A binder for this Sel1 repeat family protein from Bacteroidota faces a problem of mixed chemistry. The largely helical site sets nonpolar side chains and tyrosine rings among hydroxyls, amides and charges, so a partner must cover oily surface while satisfying nearby polar groups. All structures and binding effects here are computed estimates that experiments would have to confirm.

Target sequence: MITYNFSYAQVDLDKGLQAFDAKNYKQAFSTLKPYAEKGNCLAQYVIGFSYQYGLSVTTNDSLARHWLLLAAEQKQTNAMGPLAANLMSASDEQPDYIIKAYMWAVLAAEYLPSQRMASTRYVIKGYLKPEQLDAANKLIDEYKLKWKDKQNCPQ

Starting binder: MLSEDEAKKMLRRFLNAAKLLAEDEGDDDDTRKSLKKMLAKMLDEIFAVFSDEDFDEVLKEYFEE

A model of the two together, with the target as the first chain:
């Protein structure tokens, strides 16, 4: 029998996620923001997603990138594709962002394979110079090593 | 929320833009920069709207003609 030692923090997190699933975006954002600040990867994904697509908040690409990156760094696989697209868009002003855009697209395709992720990876690769591809491949190998035996952040 | 018709149009535009990327060796970077902005925005919409299963179904219909 599993113990029922749920903390109030766990119950509140679940309510925030349920609000997000029910498209109650204002409640989801206000409930989940403190958990994202404390490092919860699923909350970080939701907060980043909300800034990217304007769910109860004004869109903000810089804040979206911040929160999506924190989630992706914890192996939240659903954050990796949106993050890659965000970085690709930002690479007009920050050219080195294309390296990380490709890296996250490859990691997304590795850990959440689909035609959508493969297409994303292919498109972003078309904007890399050979030395940028080499740099991205080094980062990809570093993440795969760091994440050896690490479970994905839950969806 | 996109209708099925709007989703097919968006995906067709994405595939056409990706094809232009693969084939276009254009003389200036402004064309490639404009295409990159379009592709990035379409990727955002694709990640906002489609599950992987929905994406695959629309792709299959698109390529079956």
């Amino acid at each position: 029998m599993i113990t029922y030692n749920f903390s109030y923090a766990q119950v509140d997190l679940d309510k925030g996620l349920q609000a997000f699933d029910a498209k109650n975006y204002k409640q989801a954002f206000s409930t989940l923001k403190p958990y994202a600040e404390k490092g919860n990867c699923l909350a970080q994904y939701v907060i980043g997603f909300s800034y990217q697509y304007g769910l109860s908040v004004t869109t903000n690409d810089s804040l979206a990138r911040h929160w999506l990156l924190l989630a992706a760094e914890q192996k939240q696989t659903n954050a990796m594709g949106p993050l890659a697209a965000n970085l690709m868009s930002a690479s007009d002003e920050q050219p080195d962002y294309i390296i990380k855009a490709y890296m996250w697209a490859v990691l997304a395709a590795e850990y959440l394979p689909s035609q959508r992720m493969a297409s994303t990876r292919y498109v972003i690769k078309g904007y890399l110079k050979p030395e940028q591809l080499d740099a991205a491949n080094k980062l990809i190998d570093e993440y795969k090593l760091k994440w050896k035996d690490k479970q994905n952040c839950p969806q | 929320m996109l209708s099925e018709d709007e989703a097919k149009k968006m995906l067709r535009r994405f595939l056409n833009a990706a094809k232009l990327l693969a084939e276009d060796e254009g003389d200036d970077d402004d064309t490639r920069k404009s295409l990159k902005k379009m592709l990035a925005k379409m990727l955002d919409e694709i990640f906002a709207v489609f599950s992987d299963e929905d994406f695959d179904e629309v792709l299959k219909e698109y390529f079956e003609e």

The binder has three helices, and every substitution is made in it. Each variant is built from, and compared with, the parent sequence, meaning the best design up to that point.

Q: Ala48, in the binder's second helix, rests against the target's Tyr53. What does Ala48Arg do?

A: The modelled interface improves, and this becomes the parent sequence. Arg48 still meets Tyr53, although the binder's Asp44 stops packing there. The longer side chain may cover the ring better than a methyl group can.

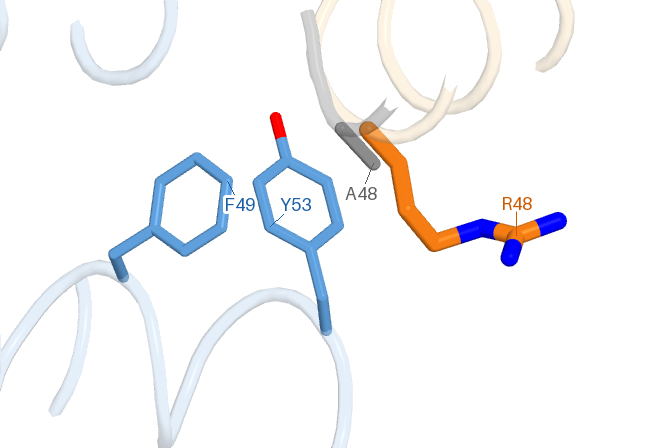
Ala48Arg beside the target's Phe49 and Tyr53, with the old side chain gray, the new one orange and target residues blue. The close-ups each come from a single predicted structure, whose polar contacts are dashed; the text goes by what most predictions agree on, which may be fewer bonds.

Q: Ala40, on the same helix, sits against the target's Met88 and Ser89. How does Ala40Leu fare?

A: The modelled interface deteriorates sharply, so alanine stays. The variant cannot be placed on the target with confidence, perhaps because leucine is too bulky for such a close approach.

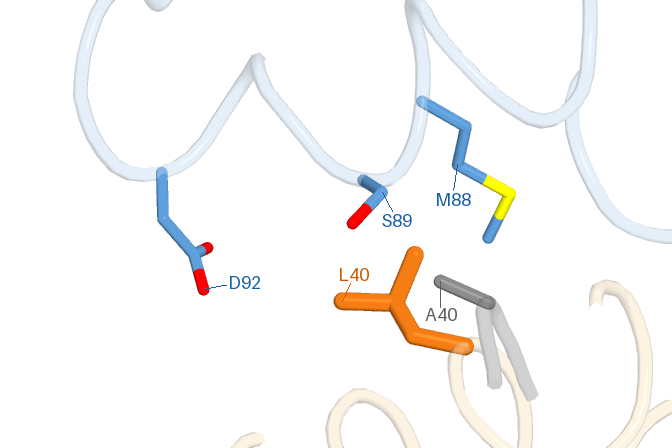
Ala40Leu with the target's Met88, Ser89 and Asp92.

Q: First-helix Phe14 lies on the target's Ser119 and Val123, while second-helix Arg32 hydrogen-bonds to the target's Gly126 and Tyr127. What follows from Phe14Tyr with Arg32Lys?

A: The modelled interface is essentially unchanged, and neither is adopted. Tyr14 keeps the packing and adds a hydrogen bond to Ser119, while Lys32 preserves arginine's bonds. Both are conservative substitutions, which probably explains the tolerance.

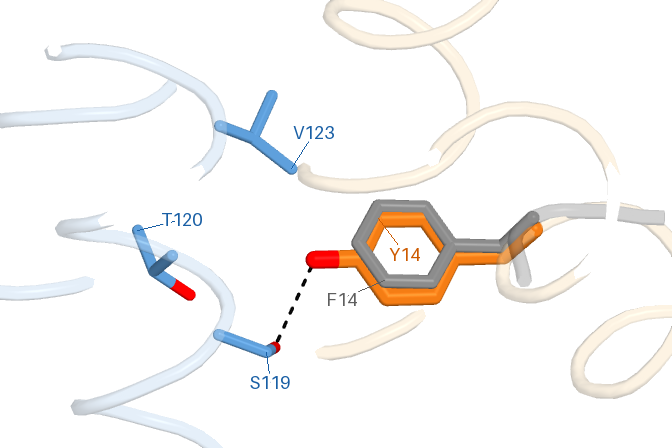
Phe14Tyr with the target's Ser119, Thr120 and Val123.

Q: First-helix Leu21 contacts the target's Val123 and Tyr127, and third-helix Leu59 meets the target's Gln115. What about Leu21Trp with Leu59Tyr?

A: Both are discarded, as the modelled interface deteriorates. Tyr59 gains a hydrogen bond to Gln115, but Trp21 exchanges Val123 for the target's Gly126, and the binder's Arg32 loses its backbone bond with Tyr127. The large indole may disturb this patch, though either substitution could be responsible.

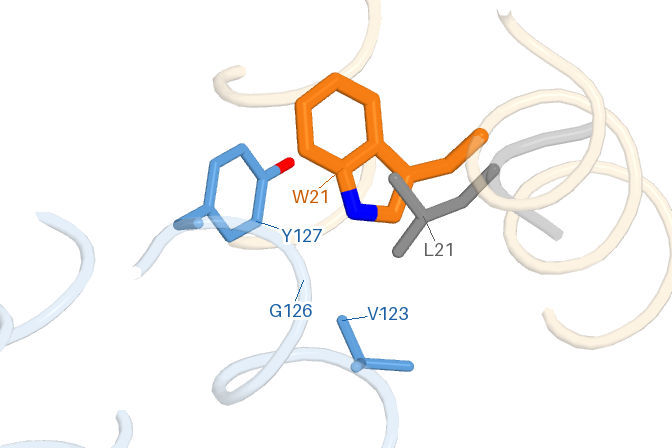
Leu21Trp with the target's Val123, Gly126 and Tyr127.

Q: Phe47, late in the second helix, nestles among the target's Gly81, Pro82, Arg116, Met117 and Thr120. What is the effect of Phe47Lys?

A: The modelled interface deteriorates severely, and phenylalanine is retained. No reliable binding arrangement emerges. Lysine probably fills the ring's space poorly while bringing a positive charge into a sheltered spot beside Arg116.

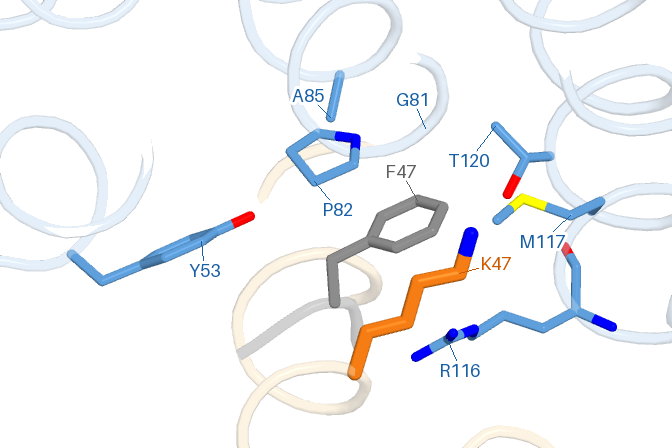
Phe47Lys, overlaid on the earlier design's pose, with target residues including Pro82, Arg116, Met117 and Thr120.

Q: Leu35, in the second helix, only grazes the target's Tyr127. How does Leu35Met compare?

A: The modelled interface deteriorates, and the parent sequence stands. Methionine's contact is just as marginal, and some packing is even gained elsewhere, so the contacts do not explain the result.

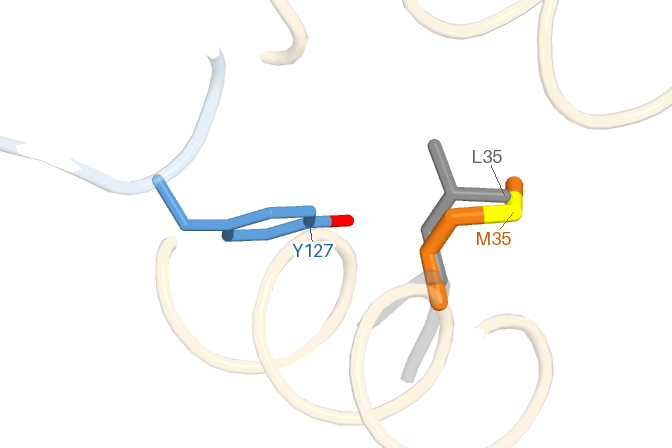
Leu35Met near the target's Tyr127.

Q: Second-helix Asp44 hydrogen-bonds to the target's Gln52. What happens when Asp44Lys accompanies Leu35Met, at the position that grazes the target's Tyr127?

A: This time the modelled interface improves, and both are carried forward. Lys44 forms a salt bridge with the target's Asp61, a backbone hydrogen bond with its Tyr53 and a contact with its Ala85. Since Leu35Met alone is unfavorable, the gain likely comes from Asp44Lys placing a complementary charge near Asp61.

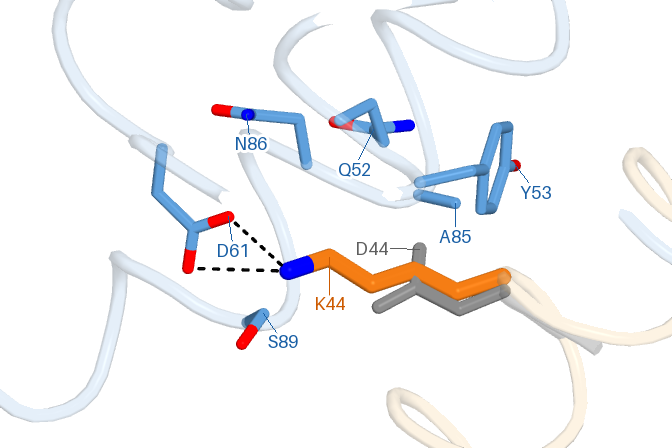
Asp44Lys with target residues including Gln52, Tyr53, Asp61 and Ala85.

Q: Glu25, in a binder loop, has no persistent contact with the target. What does Glu25Lys change?

A: The modelled interface holds level, and glutamate stays. Lysine makes no lasting contact either, so the reversed charge presumably has little to act on.

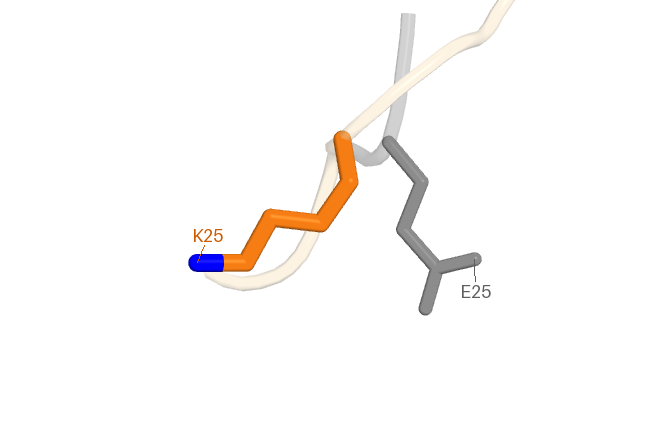
Glu25Lys, with no target residue close enough to draw.

Q: Leu43, in the second helix, leans on the target's Thr120. How does its isomer perform in Leu43Ile?

A: There is no appreciable change in the modelled interface, so leucine remains. Ile43 reaches the target's Ala85 and Val123 as well as Thr120, but may simply spread a similar nonpolar volume over more neighbors.

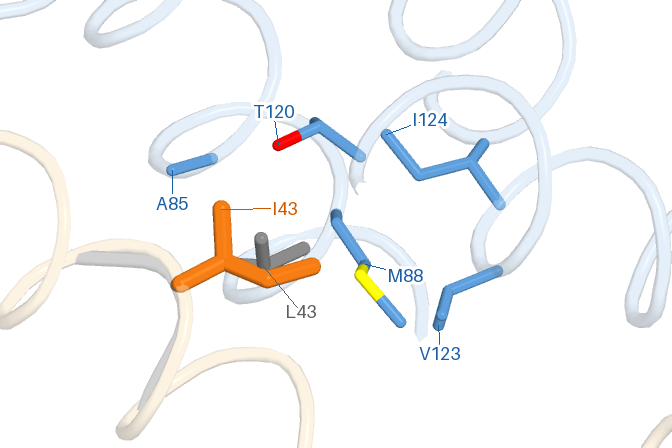
Leu43Ile with target residues including Ala85, Thr120 and Val123.

Q: Second-helix Leu39 lies against the target's Val123 and Tyr127. What comes of Leu39Ser?

A: The modelled interface deteriorates, and serine is not adopted. Ser39 still touches Tyr127 and hydrogen-bonds to it, but no longer reaches Val123. The new bond probably fails to repay the lost hydrophobic cover.

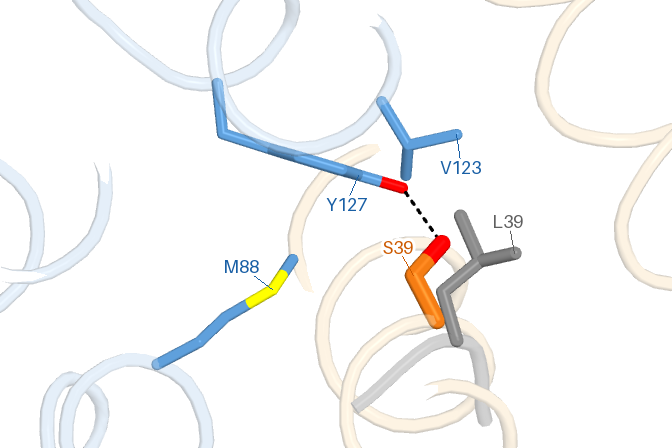
Leu39Ser with the target's Met88, Val123 and Tyr127.

Q: In the first helix, Ala17 makes no regular target contact, and Ala18 brushes the target's Tyr122 and Val123. What do Ala17Leu and Ala18Lys do together?

A: The modelled interface improves, and both join the parent sequence. Lys18 lies along the target's Ser119, Tyr122 and Val123 and hydrogen-bonds to Ser119, while Leu17 stays out of contact. Lysine's long hydrocarbon stem and polar tip plausibly suit this mixed surface, but neither substitution is tested alone.

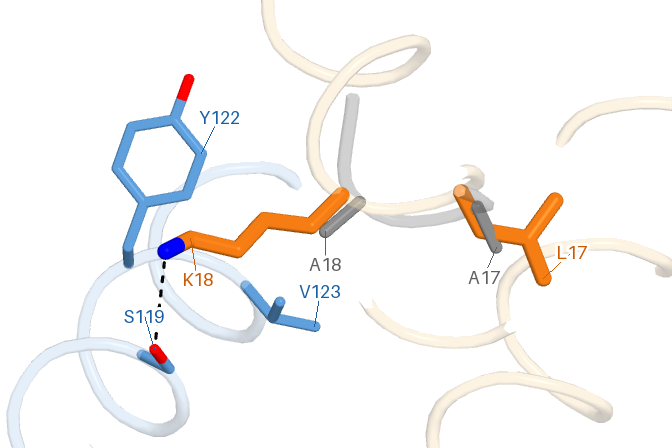
Ala18Lys and Ala17Leu with the target's Ser119, Tyr122 and Val123.

Q: Leu43 still rests on the target's Thr120. How does Leu43Ile behave in this updated parent sequence?

A: Again the modelled interface stays about the same, and leucine is kept. Isoleucine adds the target's Ala85 and Val123 as before, and the binder's Lys44 now touches the target's Gln52. Either isomer appears to fit.

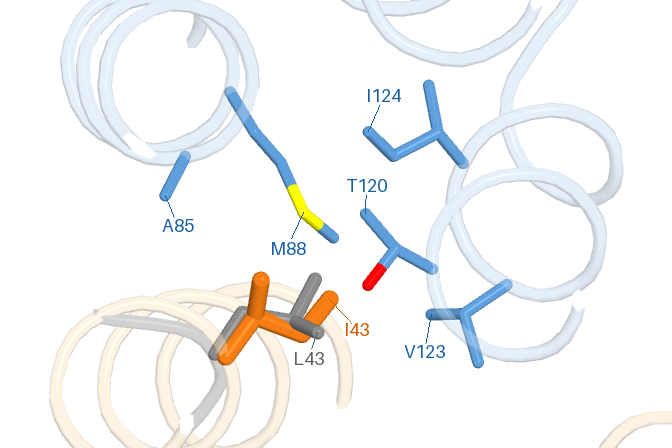
Leu43Ile amid the target's Ala85, Met88, Thr120, Val123 and Ile124.

Q: Leu39 covers the target's Val123 and Tyr127, whereas third-helix Asp54 has no stable target partner. What results from Leu39Ser with Asp54Glu?

A: The pair is dropped because the modelled interface deteriorates. Ser39 again trades Val123 for a hydrogen bond to Tyr127, and Glu54 finds no partner. Given the earlier serine variant, lost packing is the likelier cause.

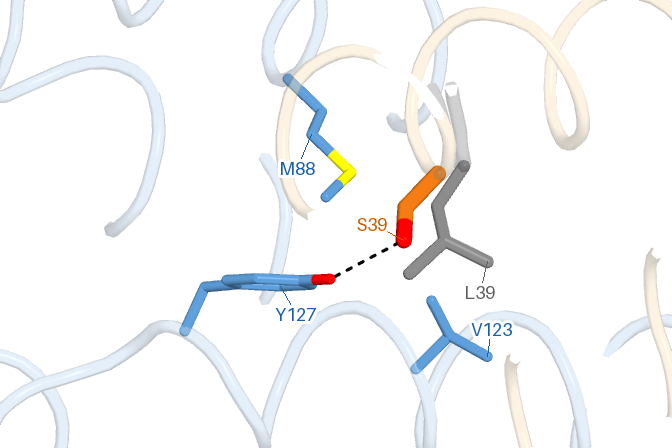
Leu39Ser beside the target's Met88, Val123 and Tyr127.

Q: Ala7, early in the first helix, does not consistently touch the target. What does Ala7Gln do?

A: It leaves the modelled interface much as it was and is not retained. Glutamine also stays clear of the target, apparently too distant to use its amide.

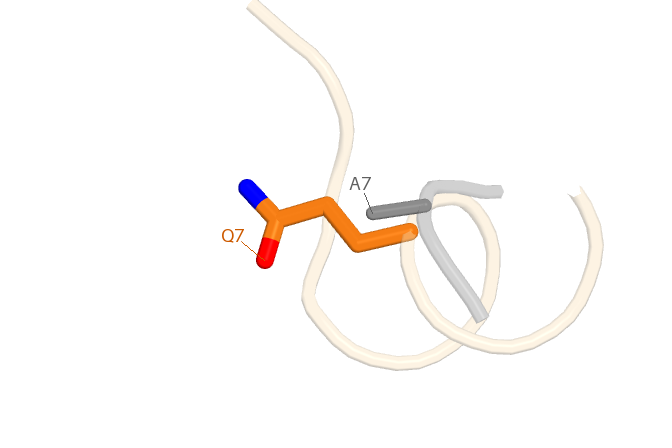
Ala7Gln, with no target residue near enough to show.

Q: Phe63, near the end of the third helix, also lacks a lasting target contact. What is the effect of Phe63Glu?

A: The modelled interface improves, and Glu63 enters the parent sequence. It makes no lasting contact either, so the contacts offer no explanation. An indirect effect on the binder's helix or overall charge is possible.

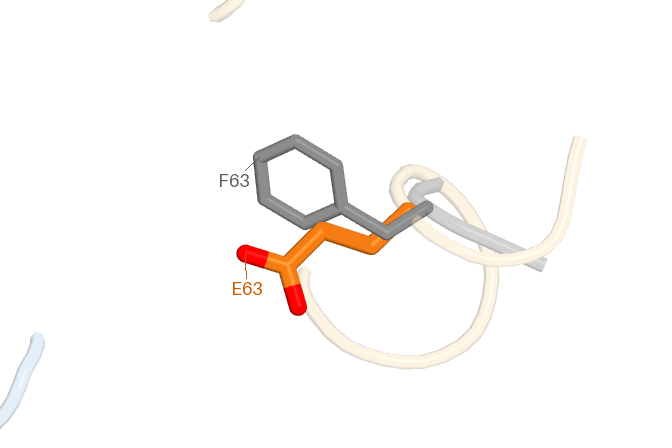
Phe63Glu, with no target residue within drawing range.

Q: With Glu63 in place, Leu39 still meets the target's Val123 and Tyr127. How does Leu39Ser fare on its own?

A: Once more the modelled interface deteriorates, and leucine stays. Ser39 and the binder's Met35 both hydrogen-bond with Tyr127, yet these bonds seem a poor replacement for leucine's contact with Val123.

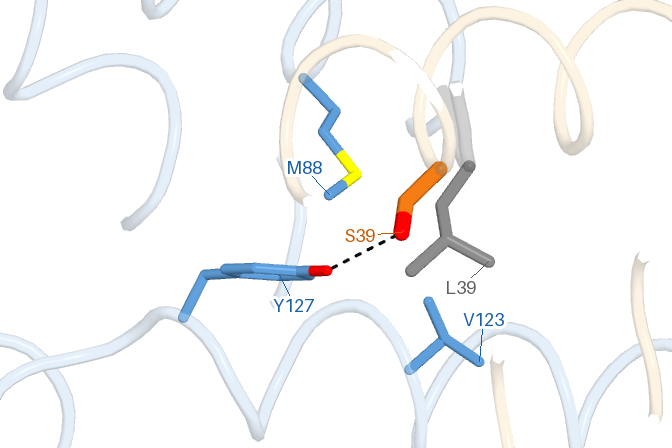
Leu39Ser near the target's Met88, Val123 and Tyr127.

Q: The ring of Phe14 sits on the target's Ser119 and Val123. What happens with Phe14Met?

A: The modelled interface deteriorates, so the parent sequence is unchanged. Met14 only skims Ser119 and loses Val123. Since the earlier tyrosine variant holds level, a broad aromatic ring seems to suit this surface better than a flexible chain.

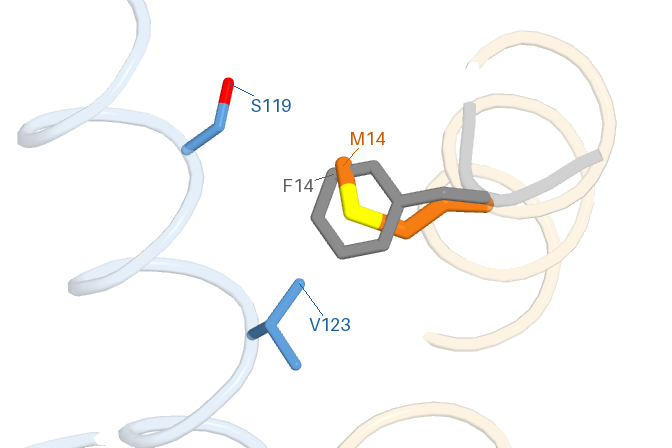
Phe14Met with the target's Ser119 and Val123.

Q: First-helix Asn16 has no sustained target contact, while Leu39 lies on the target's Val123 and Tyr127. What do Asn16Asp and Leu39Ser give in combination?

A: The modelled interface is roughly unchanged, and neither is kept. Ser39 makes its usual exchange of Val123 for a bond to Tyr127, and Asp16 remains out of contact. Because Leu39Ser alone sets this same parent sequence back, Asn16Asp may offset the cost, but the contacts do not show how.

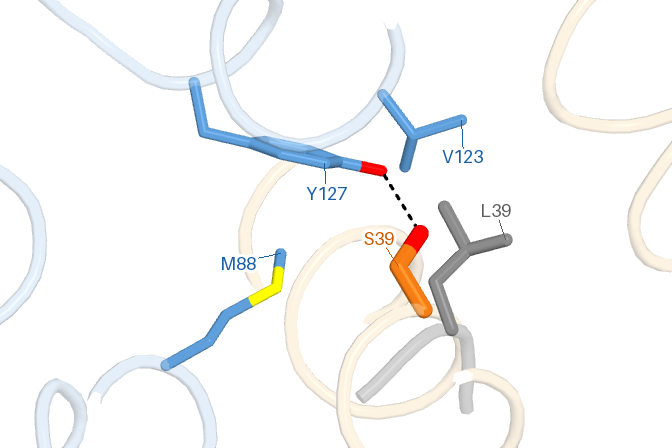
Leu39Ser alongside the target's Met88, Val123 and Tyr127.

The best design overall carries Ala17Leu, Ala18Lys, Leu35Met, Asp44Lys, Ala48Arg and Phe63Glu. Its modelled interface is confidently predicted and greatly improves on that of the starting binder.

Final binder: MLSEDEAKKMLRRFLNLKKLLAEDEGDDDDTRKSMKKMLAKMLKEIFRVFSDEDFDEVLKEYEEE

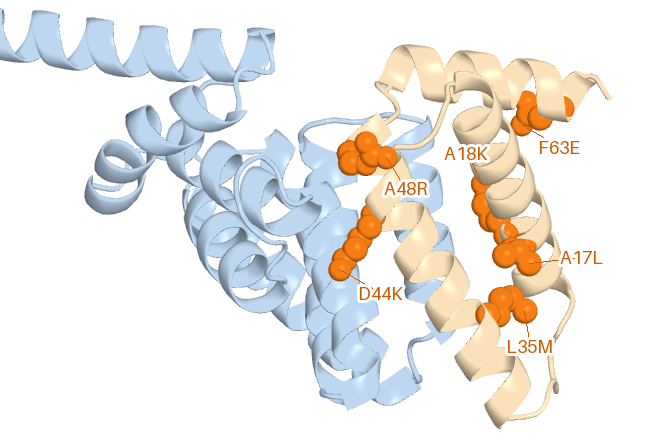
The final complex, with the target pale blue, the binder pale orange and side chains that differ from the start as orange spheres.

The predictions favor a binder whose second helix carries the interface, with Phe47 tucked beside the target's Pro82 and Met117, a small Ala40 against its Met88 and Ser89, and leucine or isoleucine at 43. Around the target's Val123, they favor an aromatic ring at binder position 14 and leucines at 21 and 39.

Long, positively charged side chains suit the polar surroundings: Lys44 near the target's Asp61, Arg48 at its Tyr53, and probably Lys18 at its Ser119. The binder's Lys36 and Asp52 form salt bridges with the target's Asp92 and Arg116, respectively, though neither is varied here. Away from the target, glutamate is preferred to phenylalanine at 63.

The predictions argue against bulk at 40, lysine at 47, methionine at 14 and tryptophan at 21 paired with tyrosine at 59. They also generally disfavor giving up nonpolar cover of the target's Val123 for a hydrogen bond at 39.